Nanobody mutants against the sulfur carrier protein ThiS

The site on ThiS from Bacteroidota poses a mixed chemical problem. Its strands expose small and aliphatic side chains, while the surrounding loops present polar groups and charges, so a binder has to cover a greasy surface without stranding hydrogen-bonding partners at its edge. All structures and binding effects described here came from prediction rather than measurement.

Target sequence: MNITINSKFLELPSNATLSQAILLHIGESAKGLAVALNAEVIPKANWDTQILYPNDQILIIKATQGG

Starting nanobody: QVQLVESGGGLVQPGGSLRLSCAASGSLSKYSVIGWYRQAPGKQRELVAHISSGGSTGYADSVKGRFTISRDNAKNTVYLQMNSLKPEDTAVYYCNEFAASEDDDDDDYLKAYMSWGQGTQVTVSS

This is the structural model for those sequences.
Amino acid sequence: MNITINSKFLELPSNATLSQAILLHIGESAKGLAVALNAEVIPKANWDTQILYPNDQILIIKATQGG
Amino acid sequence: QVQLVESGGGLVQPGGSLRLSCAASGSLSKYSVIGWYRQAPGKQRELVAHISSGGSTGYADSVKGRFTISRDNAKNTVYLQMNSLKPEDTAVYYCNEFAASEDDDDDDYLKAYMSWGQGTQVTVSS
Repeated sequence: MNITINSKFLELPSNATLSQAILLHIGESAKGLAVALNAEVIPKANWDTQILYPNDQILIIKATQGG
Repeated sequence: QVQLVESGGGLVQPGGSLRLSCAASGSLSKYSVIGWYRQAPGKQRELVAHISSGGSTGYADSVKGRFTISRDNAKNTVYLQMNSLKPEDTAVYYCNEFAASEDDDDDDYLKAYMSWGQGTQVTVSS
């Protein structure tokens, strides 16, 4: 299935979770991230259980310049 | 946290252009993405375009090459230039700040929030 992260398409298996999509996009641990799915903030505690559907839109903020 | 005010919506013929503005009434977060979303009748709200505090942009595939998001930091305003408008672009357009806080003493992820404008109607009809 296709979803987007920061408007870039990503191909995922059926039943993929938000946590799996984040790991694939970032390629490292989920440190210093904020994530929204379809215009709703998703807390980290829910990333492992959030199932993705075709055409889901994800935005990720990464604080790479923090102090 | 900030107030967002959209303007520039209206009625336009197919092939026409509009420029939407999103003015923020306070300081935007240093870790934020300003986005334009739209919602057509009977459809889910969808992300159309976004711009980060660092200036990185992204677009939904359906608007790529037709819409341009930009930012004027001196005016604290984000713009959406919409060209070559089609009937399927008809929707209420919402400006949004998706913002993250570094100040979280409980764990190592960023707390985040969203701030929404009231929306502006764009109608593309002959």

Numbering runs sequentially along each chain, not by an antibody scheme. Every change was made in the nanobody and compared with the current lead, initially the starting design.

Mutant 1. Ala100→Leu was predicted to make the binder far less sticky toward the target. This CDR3 alanine had rested against target Ile61, whereas the mutant could not be placed with confidence. Leucine suits a hydrophobic neighbor chemically, so the likely problem was lack of room.

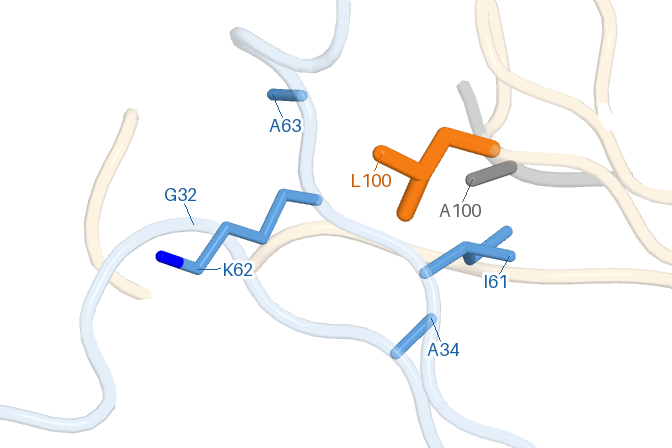
Ala100→Leu near target Ile61 and Ala63, with the old side chain gray, the new one orange and target residues blue. Here and below, any dashes link polar atoms that lie close in one sampled model; some don't hold up in repeat predictions, and the text doesn't count them.

Mutant 2. Gly58→Tyr brought a large decrease in predicted binding. The CDR2 glycine had only grazed target Ser7, and tyrosine left no reliable model of the complex. The ring may have crowded this edge, or the backbone may have needed glycine's flexibility.

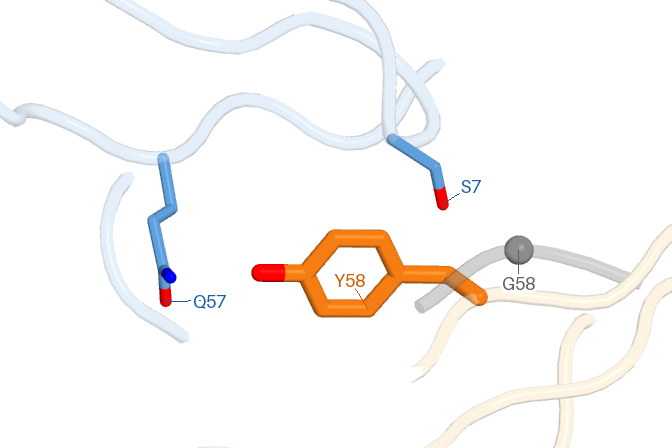
Gly58→Tyr with target Ser7 and Gln57.

Mutant 3. With His50→Asn, the modelled association was much weaker than in the current lead. The CDR2 histidine had hydrogen-bonded to target Ser7 and the Asn6 backbone while lying against Asn6 and Leu59. No dependable pose emerged for asparagine, which can form hydrogen bonds but probably lacked the ring's reach and packing surface.

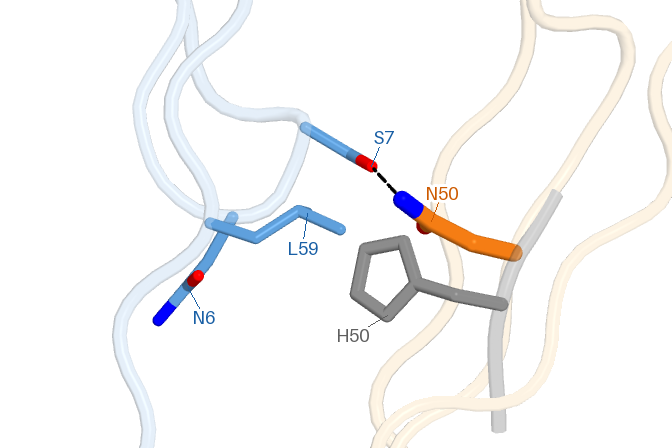
His50→Asn with target Asn6, Ser7 and Leu59.

Mutant 4. Phe98→Gly had far lower predicted affinity. The CDR3 phenylalanine had covered target Ala34, Val35, Ala36, Val41, Leu59 and Ile61, the hydrophobic middle of the site. Removing the ring presumably left a cavity there, and the binder's placement became uncertain.

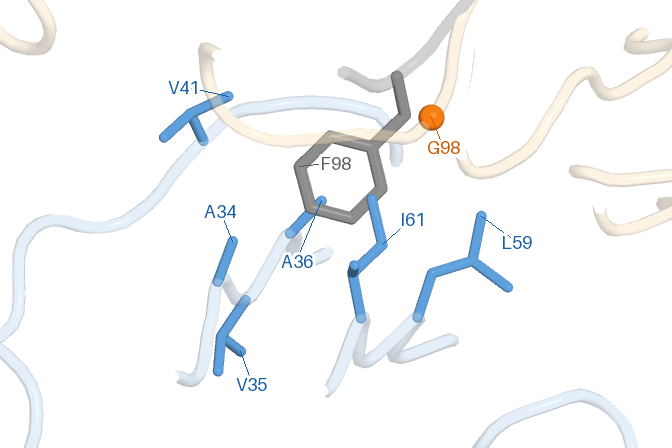
Phe98→Gly, laid onto the earlier design's pose, with target Ala34, Val35, Ala36, Val41, Leu59 and Ile61.

Mutant 5. Tyr109→Asn was predicted to stabilize the complex and became the current lead. The CDR3 tyrosine had leaned on target Lys44, but asparagine made no lasting contact, and binder Ala100 also lost touch with target Ile61. These losses did not explain the gain, although a smaller residue might have let the loop settle more comfortably.

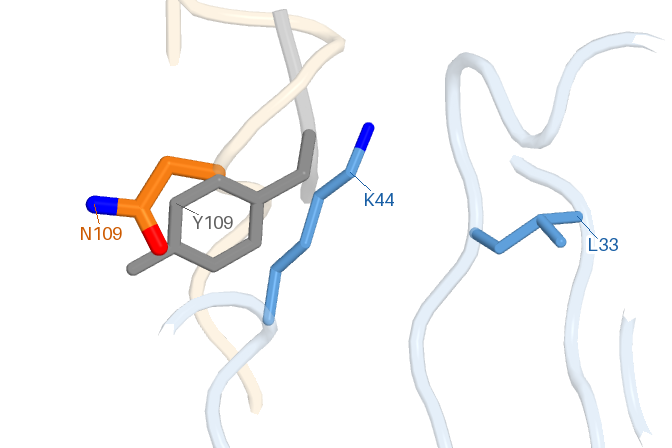
Tyr109→Asn with target Leu33 and Lys44.

Mutant 6. In the computations, Glu102→Tyr strengthened binding, and it was carried forward. The CDR3 glutamate had only brushed target Gln65. Tyrosine lay against target Gly32 and Gln65, hydrogen-bonded to the Gly32 backbone and paired its main chain with that of Thr64. Binder Ala100 also formed a main-chain bond with Thr64 and met Ala63, while binder Tyr31 reached target Lys62. Securing the target's tail apparently outweighed losing the salt bridge from binder Asp108 to Lys44 and the contact from binder Leu110 to Leu33.

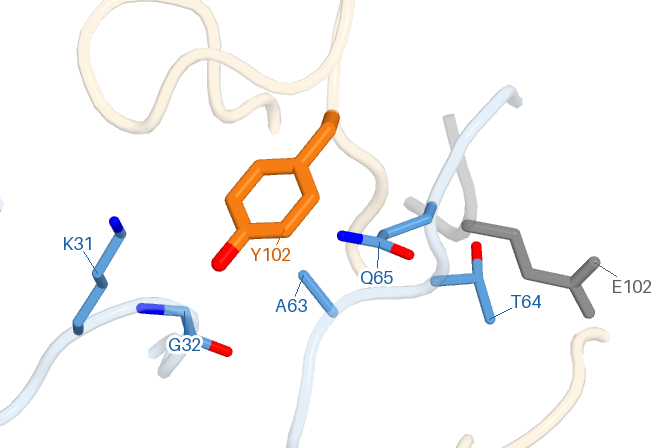
Glu102→Tyr, with the old binder laid onto the new pose, near target Gly32, Thr64 and Gln65.

Mutant 7. Val33→Met left the binder about as sticky as before in the prediction, and was not kept. The CDR1 valine had touched target Ile61. Methionine reached Leu59 as well, and binder His50 regained a hydrogen bond to the target's Asn6 backbone. The extra contact may have been offset by the cost of ordering a flexible side chain.

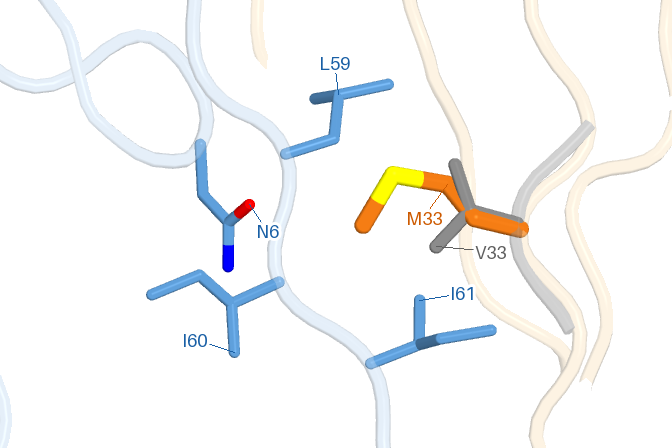
Val33→Met with target Leu59 and Ile61.

Mutant 8. Tyr31→Asp + Leu110→Pro + Ala112→Val decreased predicted binding, so the lead stood. In CDR1, Asp31 kept tyrosine's contact with target Thr64 but not Lys62. In CDR3, Pro110 kept target Ala63 but not Gly32, and Val112 added target Ala34 to its Val41 contact. Binder Phe98 lost Val41 and binder Asp107 lost its bond to the Gly32 backbone, although Asp108 recovered its salt bridge. Valine may have crowded the phenylalanine, but no single change could be blamed.

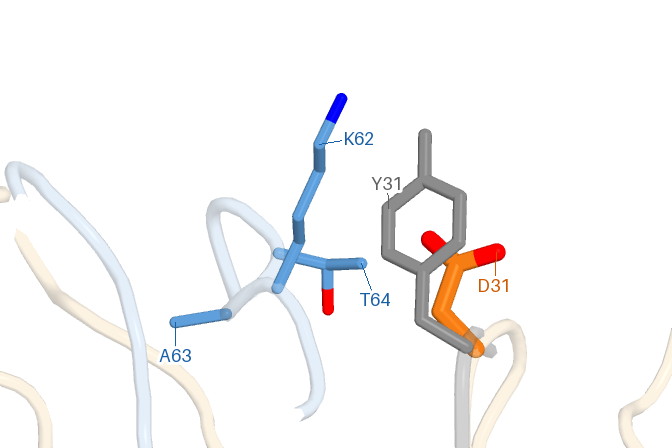
Tyr31→Asp with target Lys62, Ala63 and Thr64.

Mutant 9. With Asp107→Arg, the modelled association was about as strong as in the current lead, which was retained. The CDR3 aspartate had touched target Lys31 and hydrogen-bonded to the Gly32 backbone, while arginine kept only the Lys31 contact. Tolerance of a charge reversal beside lysine suggested that this position contributed little in that design.

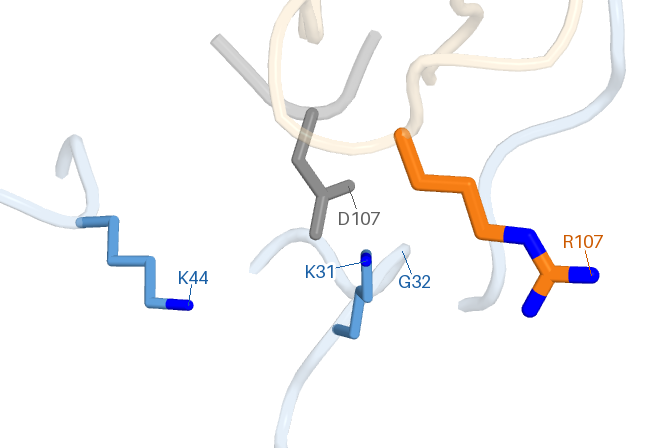
Asp107→Arg with target Lys31, Gly32 and Lys44.

Mutant 10. Tyr31→Asp + Ser101→Asp + Leu110→Pro had higher predicted affinity and became the current lead. Where tyrosine had simply packed, Asp31 hydrogen-bonded to target Thr64 and its backbone while touching Lys62 and Ala63. Neighboring binder Lys30 also bonded to Thr64, whereas binder residues 100 and 102 gave up their main-chain bonds to it. Pro110 added target Leu33 and Ala34 to leucine's contacts with Gly32 and Ala63. CDR3 position 101 remained peripheral. Mutant 8 shared two of these changes, so adding Asp101, keeping Ala112, or both evidently mattered, but the credit could not be divided.

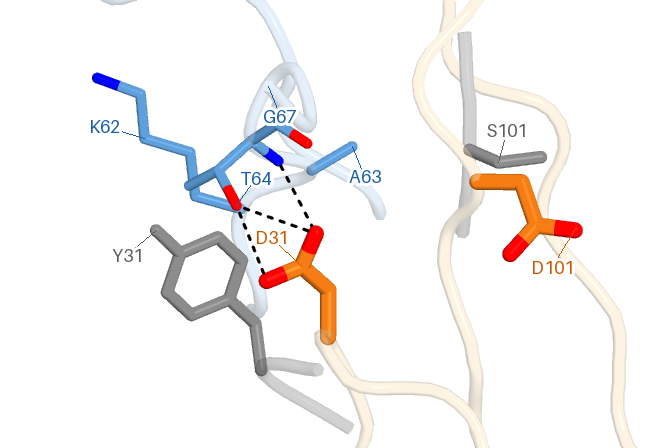
Tyr31→Asp + Ser101→Asp with target Lys62, Ala63, Thr64 and Gly67.

Mutant 11. Asp31→Glu + Asp107→Asn + Asp108→Glu was predicted to destabilize the complex severely. Glu31 still touched target Thr64 but bonded to it only through its own backbone, and binder Lys30 let go of Thr64. In the lead, Asp107 and Asp108 had formed salt bridges with target Lys31 and Lys44, respectively, and neither replacement held a steady contact. Main-chain bonds from binder residues 100 and 102 to Thr64 returned without rescuing the design. Side-chain length and charge may both have mattered, though the changes were not separated.

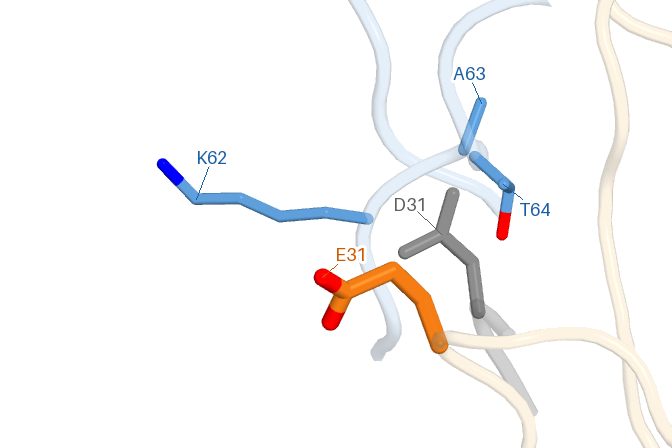
Asp31→Glu with target Lys62, Ala63 and Thr64.

Mutant 12. The computations had Tyr102→Leu weakening binding, and tyrosine stayed. Leucine touched the same target residues, Ala63, Thr64 and Gln65, but binder Ala100 lost Ala63 and binder Asp108 lost its salt bridge to Lys44. A flat aromatic ring perhaps supported the surrounding loop better than a branched chain.

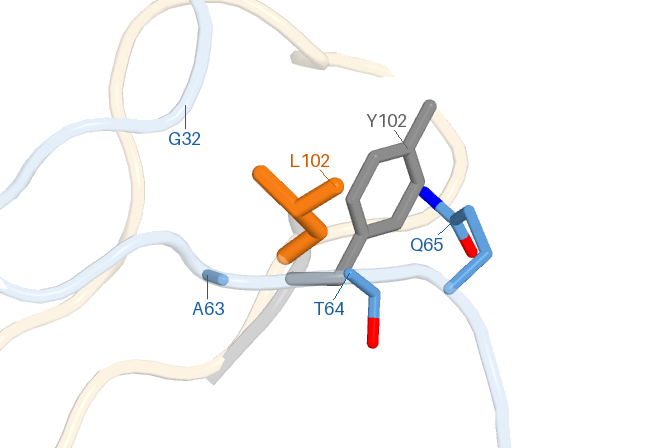
Tyr102→Leu with target Ala63, Thr64 and Gln65.

Mutant 13. Tyr102→Lys was predicted to make the binder much less sticky. Of tyrosine's partners, lysine retained only target Gln65. Binder Lys30 lost its bonds to Thr64, and binder Asp107 its salt bridge to target Lys31. With glutamate and leucine also trailing tyrosine, the position appeared to favor a broad, uncharged surface.

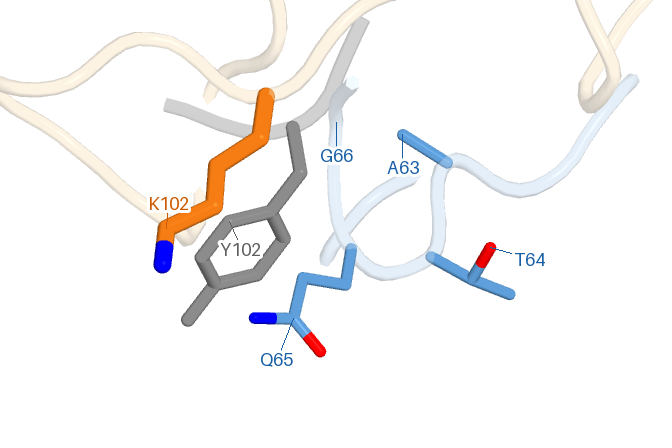
Tyr102→Lys with target Ala63, Thr64, Gln65 and Gly66.

Mutant 14. Asp31→Met produced a large drop in predicted binding. Methionine touched target Thr64 but lacked aspartate's hydrogen bonds and its contacts with Lys62 and Ala63. Binder Lys30 again released Thr64, and new bonds to that residue from binder Ala100 and Asp101 did not compensate. This single change supported the inference that a short hydrogen-bond acceptor organized this corner.

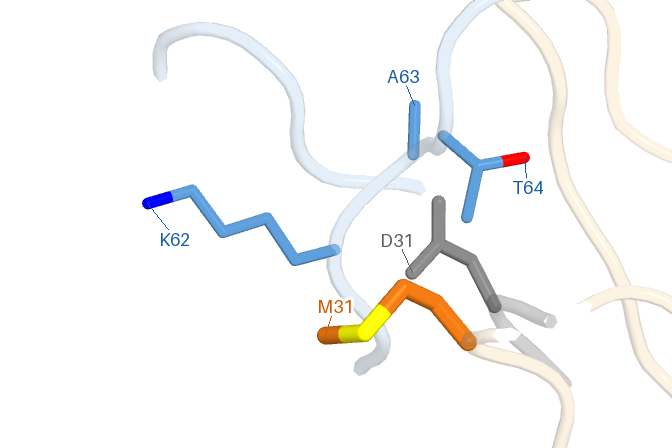
Asp31→Met with target Lys62, Ala63 and Thr64.

Mutant 15. With Lys30→Arg, the modelled association was weaker than in the current lead. The CDR1 lysine had hydrogen-bonded to target Thr64 and its backbone, whereas arginine merely skimmed the tail from Thr64 to Gly67. Binder Tyr102 also lost target Ala63. Charge was conserved, so the larger guanidinium group probably fitted the bonding geometry less well.

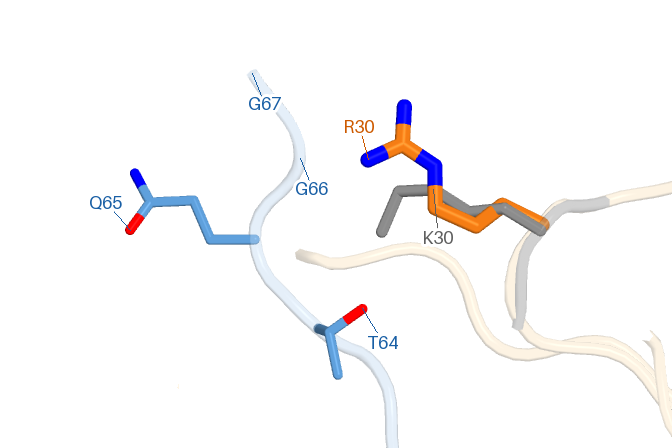
Lys30→Arg with target Thr64, Gln65, Gly66 and Gly67.

Mutant 16. Asp104→Gly had lower predicted affinity and was dropped. The CDR3 aspartate had made only glancing contact with target Gln65, and glycine made none that lasted. Farther along, binder Asp107 lost its salt bridge to target Lys31, and Asp108 no longer lay against Lys44. The effect was probably indirect, through a looser or less acidic loop.

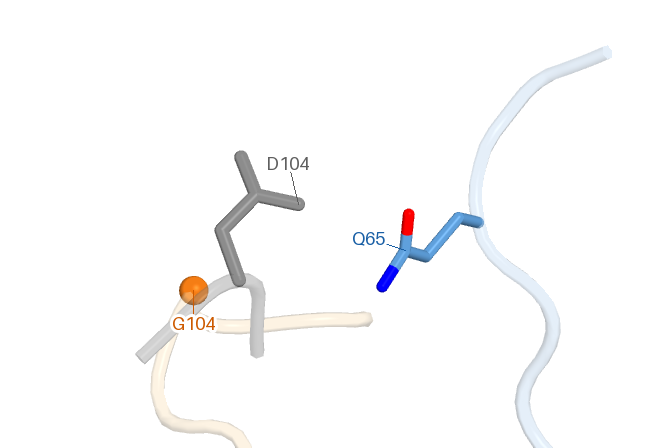
Asp104→Gly with target Gln65.

Mutant 17. Met114→Phe was predicted to destabilize the complex greatly. The CDR3 methionine had rested on target Ala39 and Val41, and phenylalanine added Ala36 and Glu40. However, binder Phe98 lost Val41 and binder Lys30 lost its bonds to Thr64. The rigid ring may have gained its contacts by shifting the binder off better ones.

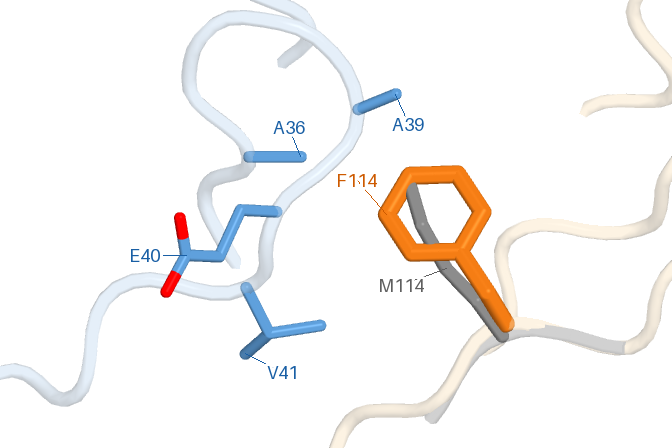
Met114→Phe with target Ala36, Ala39, Glu40 and Val41.

The best design overall was mutant 10, carrying Tyr31→Asp + Ser101→Asp + Glu102→Tyr + Tyr109→Asn + Leu110→Pro. It was predicted to bind far better than the starting nanobody, with a confidently modelled interface.

Final sequence: QVQLVESGGGLVQPGGSLRLSCAASGSLSKDSVIGWYRQAPGKQRELVAHISSGGSTGYADSVKGRFTISRDNAKNTVYLQMNSLKPEDTAVYYCNEFAADYDDDDDDNPKAYMSWGQGTQVTVSS

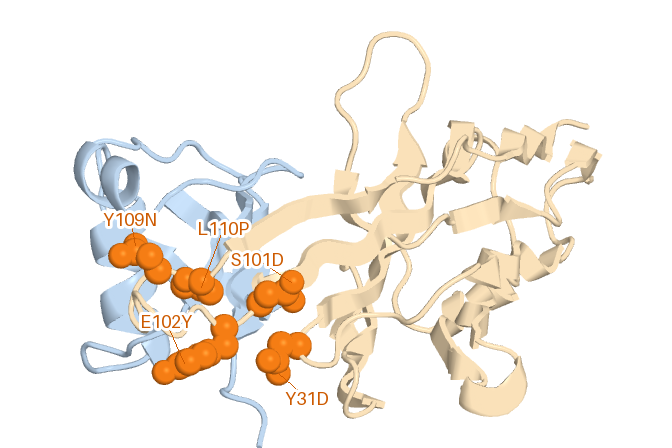
The whole final complex, with the target pale blue, the binder pale orange and side chains that differ from the start as orange spheres.

The predictions favored a hydrophobic center with closely fitted neighbors: aromatic Phe98 over the target's strands, small Ala100 beside target Ile61, and flexible Met114 against target Ala39 and Val41. At one edge, they favored His50 between target Asn6, Ser7 and Leu59, with glycine at binder position 58. Framework Tyr37, Leu47, Asp61 and Trp116 also made contact but were never varied.

At the target's tail, the preferred arrangement was binder Lys30 and short, acidic Asp31 hydrogen-bonding to Thr64, with aromatic Tyr102 along Ala63 to Gln65. Binder Asp107 and Asp108 paired with target Lys31 and Lys44, apparently supported by Asp104, although Asp107 had been dispensable in an earlier lead. Asparagine was preferred to tyrosine at binder position 109, while Asp101 and Pro110 were favored only as part of a combination.

The predictions argued against extra bulk at binder positions 58, 100 and 114, smaller side chains at 50 and 98, and charge at 102. They also discouraged assuming that similar residues were interchangeable around target Thr64, or that more contacts meant a better design.